# Substitutions in a nanobody designed against an FMN-dependent NADH:quinone oxidoreductase

Target, an FMN-dependent NADH:quinone oxidoreductase from Fusobacteriia: MKLLCIISNPKPLEKSYGRRMTEVFLDEYRRNNPSHQVDVIDLYASNYPVLNYTEIESAREGSKGRMVEEAEKFKSYDKYLVMAPMWNLSVPSILKSYIDHIIVSGVTFRYTKYGIPKGLLSNKKAFYIGTRGGAYPFPASVFAFDLKYIKFVLKFIGVRNFKSFLLENIDKNPEKTEDSFSKKLEKLRLHARNF

Starting nanobody (VHH): EVQLVESGGGLVQAGGSLRLFCAASGFKFRLSRLSWLRQAPGKRREWVALITTTDFTNYADSVKDRFTISRDNAKNTVSLQMNSLKPEDTAIYFCARLLILAYELNEEDVYYWGQGTQVTVSS

Folding the sequences together gives this model.
């Protein structure tokens, strides 16, 4: 079993609830699954690139290039952990850049003969860790495009087993968030054990 | 401002034990991932052990079951207990603060280095 973790937060561990939750999840996962391979892509630490014209053309021509390589790498995993803060109602742009590399016709999805897209990934699991400065209870949840976007693009490529954990009100209620954090981490550990 | 100061190195006979210590300052120790690396003469630095903020530990295969990493958040120290020492464990040992959430490390995964402490294991 191979797990891929994608981290899209530039803050250091000590200043990022998202990174702290990710570490707790991964540590608990590895305690429960010591033989599983766990790989981490830290998008900011690696300075993950934005697609350029050359890479897009290589993928359209069916040539091996960065998009095909990244998509094949992504496809080789069994489980995915994605961590992102909510920025401007969505995910950070660097996570979008990563998504742009891995959704590739003929690798992660294809078109049927009727022109309908079909995901090529099967028997995969995904978990999303999200952080938000405020909160988005119904009906405000209509405007929250962080979780919804990631869930949809994973479903588009065939990853239908999707669960999430959101930490909200980090900026709105910072003391309350910090006071309750250890209790929320216990719930997160349970998710990691069952993942 | 970040400081990592290793101590506890020395000369020991094969089969013996040593305990290394690393005193840390200039950062939030409790919320940091820490590691030990070593450099043998004429070789690249290699990862030895790491400890996460949840006390999860991982070790290089060459030292597994012989070495134990631990941390003391009250004293801002990380330590390495080295048992059943072999001549091939002879190296300068470095304490490090980690930049990323990886569980197997390269030299570039390290954010800050100490100056190191020499461990020499005689046959």
């Amino acid at each position: 079993m191979k797990l891929l973790c994608i981290i899209s937060n530039p803050k250091p561990l000590e200043k990022s609830y998202g990174r702290r939750m990710t570490e707790v999840f991964l540590d608990e996962y590895r305690r429960n699954n010591p033989s599983h391979q766990v790989d981490v892509i830290d998008l900011y630490a690696s300075n993950y690139p934005v697609l350029n014209y050359t890479e897009i053309e290589s993928a359209r021509e069916g040539s091996k290039g960065r998009m095909v390589e990244e998509a094949e790498k992504f496809k080789s995993y069994d489980k995915y952990l994605v961590m992102a803060p909510m920025w401007n109602l969505s995910v950070p742009s660097i996570l979008k850049s990563y998504i742009d590399h891995i959704i590739v016709s003929g690798v992660t999805f294809r078109y049927t003969k009727y022109g309908i897209p079909k995901g090529l990934l099967s028997n995969k699991k995904a978990f999303y860790i999200g952080t938000r400065g405020g909160a988005y209870p119904f009906p405000a949840s209509v405007f929250a495009f962080d979780l919804k976007y990631i869930k949809f693009v994973l479903k588009f490529i065939g990853v239908r087993n999707f669960k999430s954990f959101l930490l909200e009100n980090i900026d709105k209620n910072p003391e309350k968030t910090e006071d309750s954090f250890s209790k929320k981490l216990e719930k997160l550990r349970l998710h990691a054990r069952n993942f | 401002e970040v400081q990592l100061v290793e101590s506890g190195g020395g000369l020991v006979q094969a089969g013996g034990s040593l305990r290394l210590f690393c005193a840390a300052s200039g950062f939030k120790f409790r919320l940091s991932r820490l590691s030990w690396l070593r450099q043998a003469p004429g070789k690249r630095r290699e990862w030895v052990a790491l400890i996460t903020t949840t006390d999860f530990t991982n070790y290089a295969d060459s030292v597994k079951d012989r070495f134990t990493i631990s941390r003391d958040n009250a004293k801002n120290t990380v330590s390495l207990q080295m048992n059943s020492l072999k001549p091939e464990d002879t190296a300068i040992y470095f304490c490090a603060r980690l930049l990323i959430l990886a569980y197997e490390l390269n030299e570039e995964d390290v954010y800050y280095w100490g100056q190191g402490t020499q461990v020499t294991v005689s046959s």

The target site is mostly helical. It presents acidic Glu14, Glu23 and Asp27 among basic Arg19, Arg20, Arg30 and Arg31, with nonpolar surface from Leu13, Thr22, Val24 and Leu26. Strand residues Ile7, Val38 and Val40 and loop residue Pro12 complete it. All structures and binding outcomes described here are computed, and none comes from an experiment.

Residues are numbered sequentially along each chain, without an antibody numbering scheme. Every substitution is in the binder, and each step is compared with the parent sequence, the best design up to that point.

## 1. Thr54Leu/Arg97Gly/Tyr103Gly

Thr54Leu/Arg97Gly/Tyr103Gly is predicted to bind far worse than the starting nanobody. In the parent, CDR2 Thr54 hydrogen-bonds to target Asp27 and Arg31, and CDR3 Arg97 forms a salt bridge with target Glu14. CDR3 Tyr103 lies against target Leu26, Arg30 and Val38 and also bonds to Asp27. Leucine and glycine lack these polar side-chain groups, and the variant cannot be placed reliably on the target.

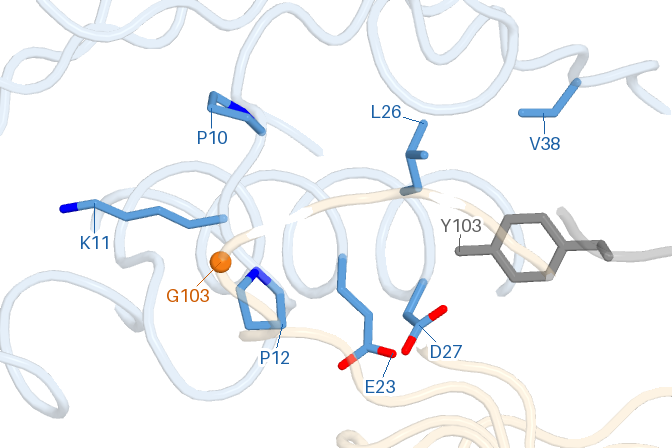
Tyr103Gly near target Leu26, Asp27 and Val38, with the old side chain gray, the new residue orange and target residues blue. Only one of the repeated predictions is pictured each time, with dashes for its possible hydrogen bonds; some don't hold up in repeat predictions, and the text doesn't count them.

## 2. Phe56Arg

With Phe56Arg alone, the nanobody is predicted to bind much worse. The CDR2 phenylalanine rests against target Asp27, Arg30 and Arg31, where a flat, neutral ring can cover the long arginine side chains. The variant has no dependable pose, but a positive charge beside two target arginines plausibly costs more than any attraction to the aspartate repays.

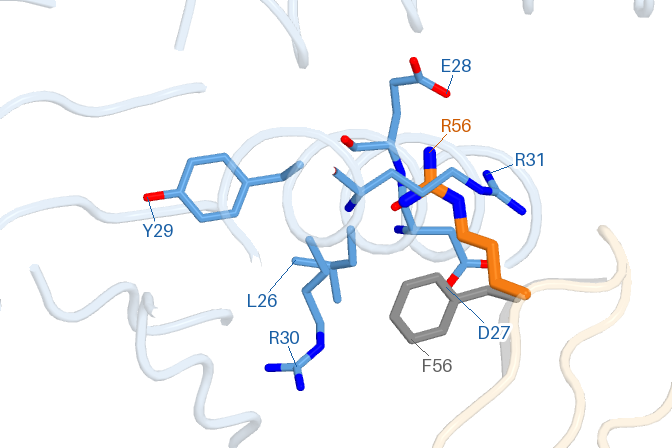
Phe56Arg beside target Asp27, Arg30 and Arg31.

## 3. Leu31Tyr/Arg33His/Arg97Lys

Leu31Tyr/Arg33His/Arg97Lys makes predicted binding far worse. In the parent's CDR1, Leu31 touches target Glu14, while Arg33 meets target Leu13 and pairs with Glu23. Histidine is shorter and mostly neutral, so it probably gives up that salt bridge, whereas Lys97 keeps the charge that faces target Glu14. The new contacts are uncertain, and the three effects cannot be separated.

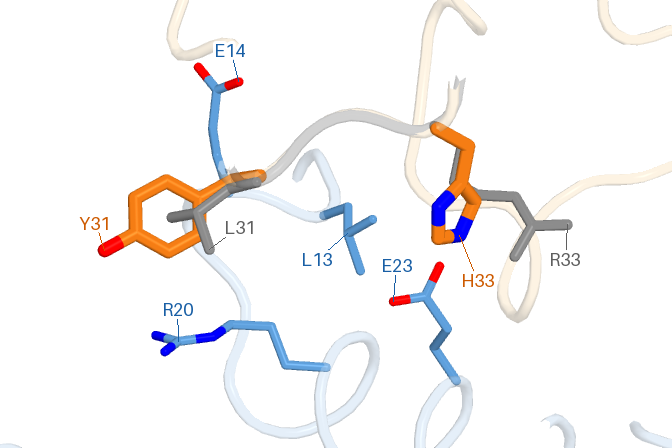
Arg33His and Leu31Tyr with target Leu13, Glu14, Arg20 and Glu23.

## 4. Thr52Gln/Phe56Arg/Leu101Asn

The Thr52Gln/Phe56Arg/Leu101Asn variant is predicted to bind much worse. Parent Thr52, in CDR2, hydrogen-bonds to target Asp27, and CDR3 Leu101 sits against target Ile7, Thr22 and Glu23. Glutamine lengthens the first side chain and asparagine makes the second polar, and no clear binding mode emerges. Because Phe56Arg is already very damaging alone, this step says little about its companions.

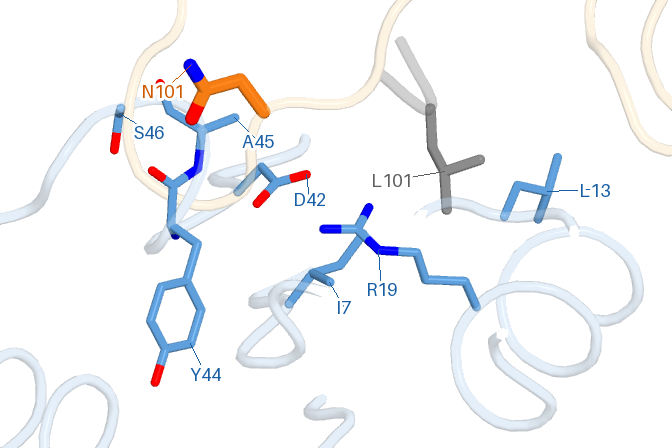
Leu101Asn among target Ile7, Leu13, Arg19 and Asp42.

## 5. Thr52Val/Arg97Asp/Tyr103Gln

Predicted binding is far worse with Thr52Val/Arg97Asp/Tyr103Gln. Valine keeps threonine's shape without the hydroxyl that bonds to target Asp27, aspartate reverses the charge facing target Glu14, and glutamine removes the ring covering target Leu26 and Val38. Any of these could contribute, but the modelled complex is too uncertain to show which.

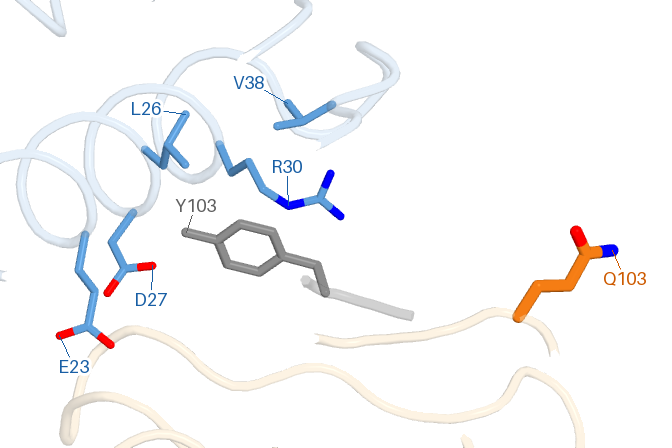
Tyr103Gln with target Leu26, Asp27, Arg30 and Val38.

## 6. Arg33Lys/Thr53Arg/Arg97His

Arg33Lys/Thr53Arg/Arg97His is predicted to bind much worse. The parent holds target Glu23 through the Arg33 salt bridge and through side-chain and backbone hydrogen bonds from CDR2 Thr53. A bulky arginine at position 53 may crowd this arrangement despite its complementary charge, and histidine may not sustain the pairing with target Glu14. No trustworthy pose is available to check either idea.

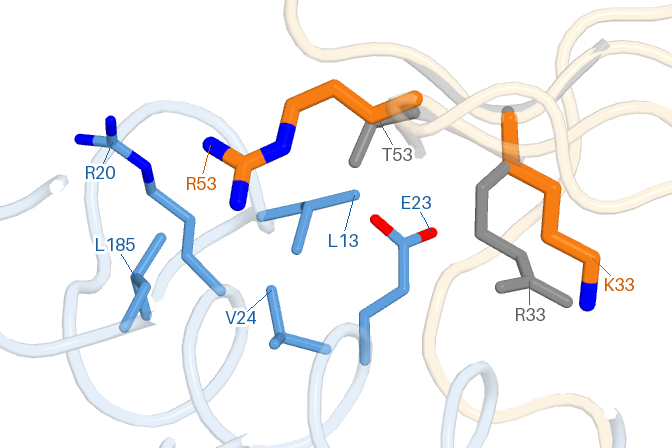
Thr53Arg and Arg33Lys near target Leu13, Arg20, Glu23 and Val24.

## 7. Leu31Lys

Leu31Lys by itself gives far worse predicted binding. The parent leucine leans on target Glu14, so a lysine might seem to offer a salt bridge, yet the variant finds no well-defined position. The branched, nonpolar shape of leucine may matter more here than charge, either at the contact or in supporting CDR1.

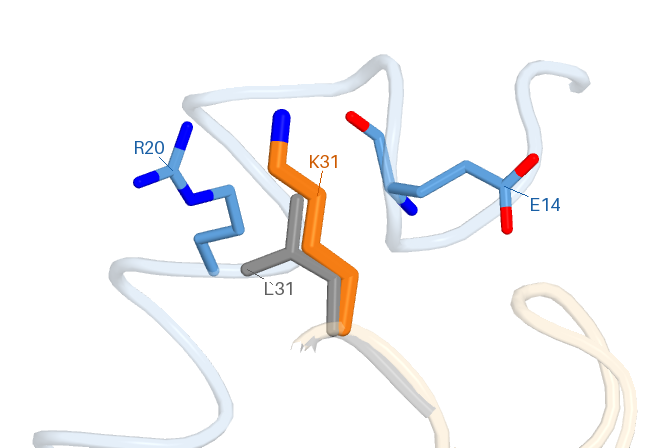
Leu31Lys with target Glu14 and Arg20.

## 8. Thr54Asp

A nanobody carrying Thr54Asp is predicted to bind much worse. Parent Thr54 touches target Val24 and hydrogen-bonds to both Asp27 and Arg31, a role suited to a hydroxyl that can donate and accept. The variant's contacts are unresolved, but a charged aspartate cannot donate and is likely to repel target Asp27.

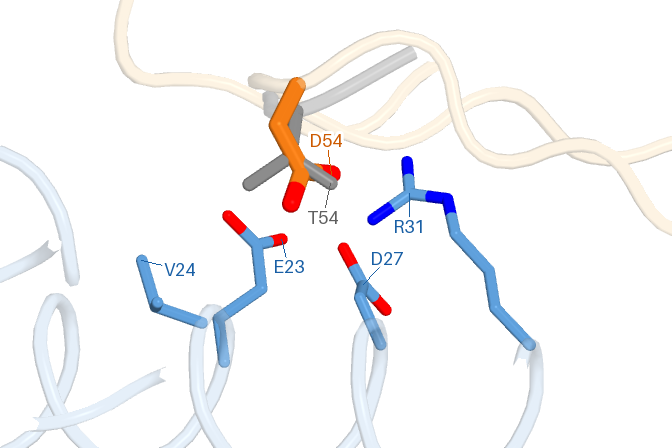
Thr54Asp beside target Glu23, Val24, Asp27 and Arg31.

## 9. Thr52Asn

Thr52Asn is predicted to bind better and becomes the parent sequence. Like threonine, the compact, neutral asparagine fits against target Glu23 and Asp27 and hydrogen-bonds to the latter. Elsewhere, binder Thr54 gains contact with target Glu23 and binder Glu104 forms a salt bridge with target Arg30, while binder Arg33 leaves target Leu13. The benefit may come from these surrounding adjustments.

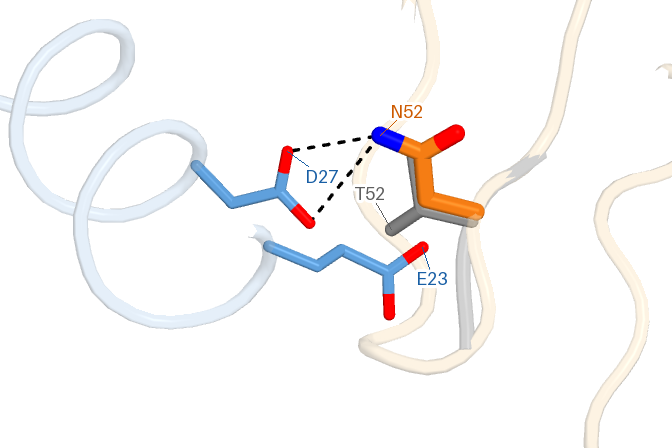
Thr52Asn with target Glu23 and Asp27.

## 10. Leu31Tyr/Asn52Glu/Thr54Leu

Against the new parent, Leu31Tyr/Asn52Glu/Thr54Leu is predicted to bind far worse. Glutamate puts a negative charge where asparagine meets target Glu23 and Asp27, leucine removes the hydroxyl bonded to target Asp27 and Arg31, and tyrosine adds bulk by target Glu14. Repulsion and lost hydrogen bonds are plausible causes, although the variant cannot be positioned with confidence.

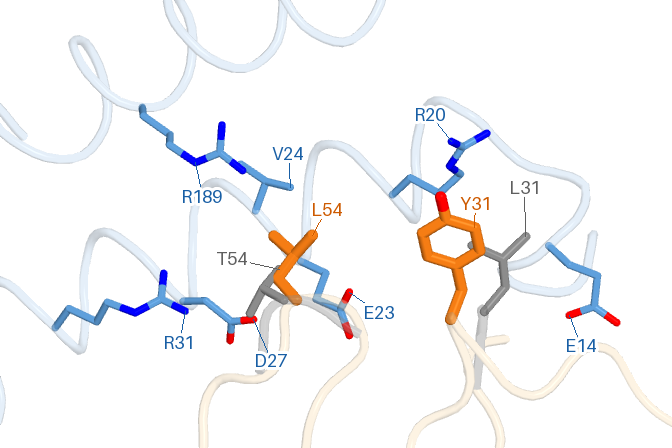
Thr54Leu and Leu31Tyr with target Glu14, Val24, Asp27 and Arg31.

## 11. Asn52Thr/Leu99Asp/Ile100Ser

Asn52Thr/Leu99Asp/Ile100Ser gives better predicted binding, and all three substitutions are carried forward. The restored Thr52 keeps the bond to target Asp27, and the surrounding adjustments of step 9 reverse. In CDR3, Asp99 reaches target Pro12, whereas Leu99 has no stable partner. Ser100 makes no lasting contact, replacing an isoleucine that only grazes target Asp42 and Ala45. Binder Leu101 adds contact with target Leu13, and binder Tyr103 loses its packing against target Asp27 but keeps its hydrogen bonds.

The design now differs from the start only at positions 99 and 100, which points to that pair. Replacing underused hydrophobic side chains with polar ones may help the loop settle.

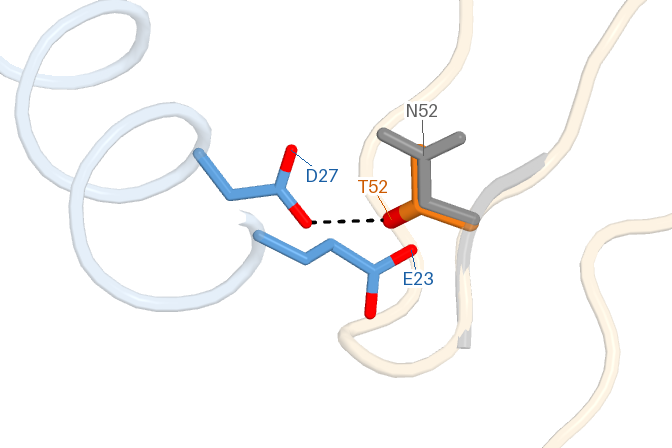
Asn52Thr with target Glu23 and Asp27.

## 12. Thr53Gln/Asn58Phe/Tyr103Lys

With Thr53Gln/Asn58Phe/Tyr103Lys, the design is predicted to bind much worse. Glutamine may be too long to reproduce threonine's bonding to target Glu23, and lysine trades the ring against target Leu26, Arg30 and Val38 for a positive charge near that arginine. CDR2 Asn58 only brushes target Arg30 in the parent. Without a reliable pose, the role of its replacement is unclear.

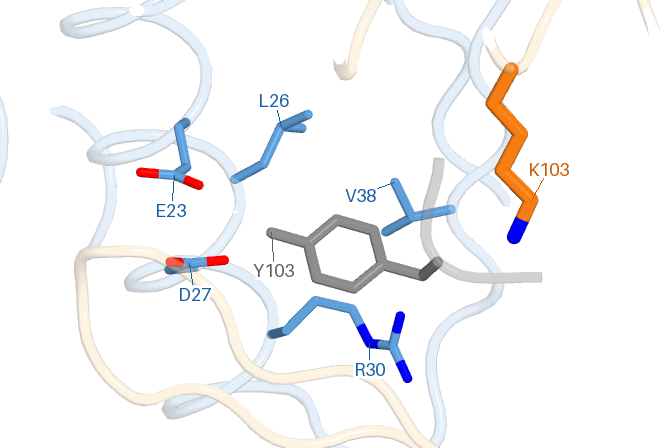
Tyr103Lys near target Leu26, Asp27, Arg30 and Val38.

## 13. Thr52Arg/Phe56Tyr/Leu101His

Thr52Arg/Phe56Tyr/Leu101His is predicted to bind far worse. Binder Arg52 exchanges threonine's hydrogen bond to target Asp27 for a salt bridge but comes close to the like charge of target Arg30. Binder Tyr56 keeps the phenylalanine's contacts. His101 gives up leucine's packing against target Ile7, Leu13, Thr22 and Glu23, instead bonding to target Arg19 and Asp42 and touching Ala45.

The pose shifts, and the side-chain bond from binder Thr54 to target Arg31 is lost, as are the bonds from binder Tyr103 to target Asp27. The new polar contacts apparently do not compensate.

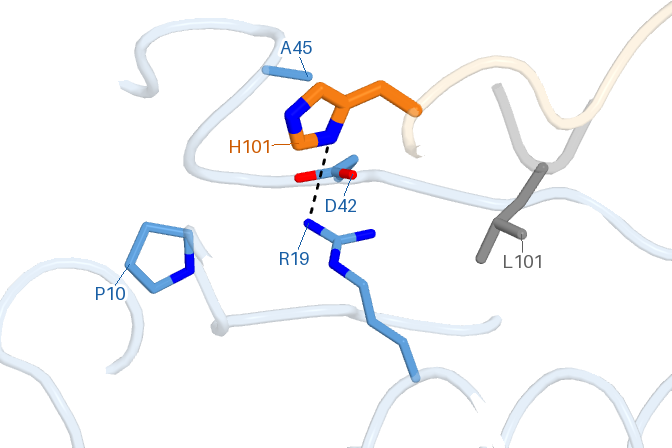
Leu101His with target Pro10, Arg19, Asp42 and Ala45.

## 14. Thr53Ser/Val110Tyr/Tyr111Asp

Predicted binding is much worse for Thr53Ser/Val110Tyr/Tyr111Asp. Serine retains the hydroxyl that bonds to target Glu23 and lacks only a methyl group, while CDR3 Val110 and Tyr111 have no persistent target contact in the parent. The variant has no clear pose, and the parent's contacts do not readily explain so large a loss. The methyl may matter, or the other two residues may support the shape of CDR3.

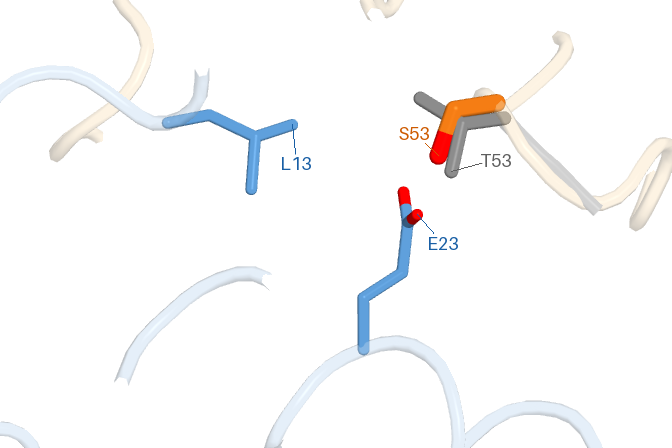
Thr53Ser beside target Leu13 and Glu23.

## 15. Leu31Ala/Thr53Ile/Phe56Met

The Leu31Ala/Thr53Ile/Phe56Met variant is predicted to bind far worse. Binder Ala31 and Met56 keep their predecessors' partners, and the backbone of binder Lys28 gains a bond to target Glu14. Ile53 touches target Arg20 and Glu23 and keeps the backbone bond to the latter, but loses the side-chain bond. Binder Tyr103, although unchanged, loses contact with target Leu26 and Val38 and its bond to the Asp27 backbone. Both sets of losses may contribute.

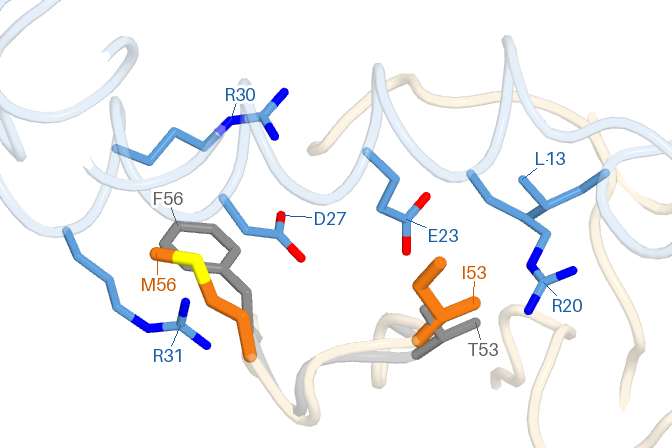
Phe56Met and Thr53Ile with target Arg20, Glu23, Asp27, Arg30 and Arg31.

## 16. Leu31Lys

Leu31Lys, now made in the parent from step 11, is again predicted to bind much worse. Leucine still contacts target Glu14 in this parent, and the lysine variant again lacks a credible pose. The preference for leucine over lysine thus holds with either version of CDR3.

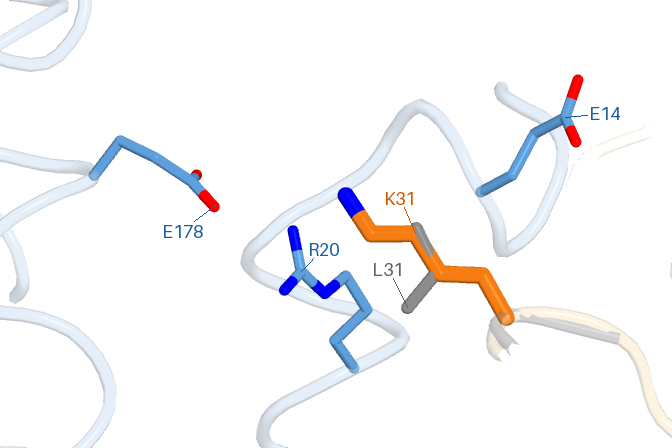
Leu31Lys near target Glu14, Arg20 and Glu178.

## 17. Ser32Ala/Leu98Ser/Asp99Glu

Ser32Ala/Leu98Ser/Asp99Glu is predicted to bind better and is retained. Binder Glu99 keeps the contact with target Pro12 and adds a hydrogen bond to the backbone of target Leu13, plausibly through its longer reach. Binder positions 32 and 98 have no stable target contact before or after, though they could influence loop shape, so the gain cannot be assigned to one substitution. It comes even though binder Arg97 loses its salt bridge to target Glu14 and binder Leu101 loses contact with target Leu13 and Glu23.

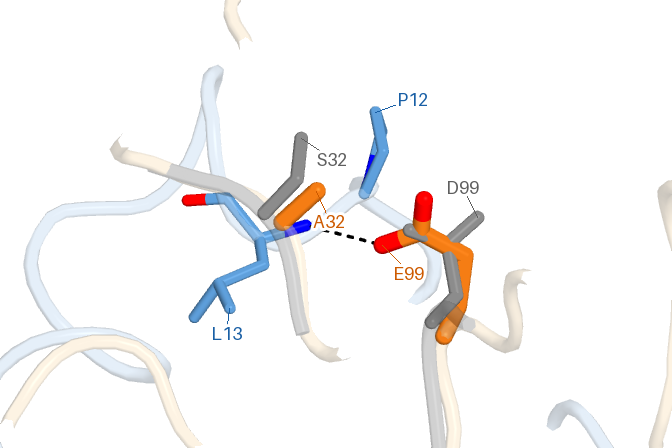
Asp99Glu and Ser32Ala with target Pro12 and Leu13.

## Final design and preferences of the site

The best design is that of step 17. It differs from the start by Ser32Ala/Leu98Ser/Leu99Glu/Ile100Ser and is predicted to bind far better, with a confidently modelled interface.

Final nanobody: EVQLVESGGGLVQAGGSLRLFCAASGFKFRLARLSWLRQAPGKRREWVALITTTDFTNYADSVKDRFTISRDNAKNTVSLQMNSLKPEDTAIYFCARSESLAYELNEEDVYYWGQGTQVTVSS

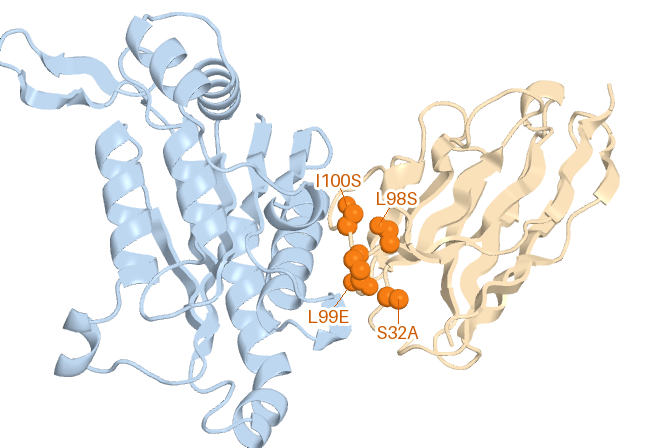
The whole final complex, with the target pale blue, the binder pale orange and side chains that differ from the start as orange spheres.

The predictions favor small, neutral hydrogen-bonding side chains in CDR2 facing target Glu23, Asp27 and Arg31: threonine or asparagine at position 52, and threonine at 53 and 54. Around them, binder Arg33 pairs with target Glu23, and the rings of binder Phe56 and Tyr103 cover the helix near target Arg30. Binder Leu31 rests against target Glu14, and binder Leu101 against target Ile7, Arg19 and Thr22. Polar residues are favored as a group at binder positions 98 to 100, with Glu99 reaching the target backbone, while the salt bridge from binder Arg97 appears dispensable in this background.

The predictions most clearly disfavor lysine at binder position 31, aspartate at 54 and arginine at 56, each tested alone. Long side chains at 52 and 53 and replacements of Arg33, Arg97, Leu101 or Tyr103 also fare badly, but are seen only in combinations. On this surface of interleaved acids and bases, the models favor keeping close packing and neutral hydrogen bonds over adding a charge simply because an opposite one lies nearby.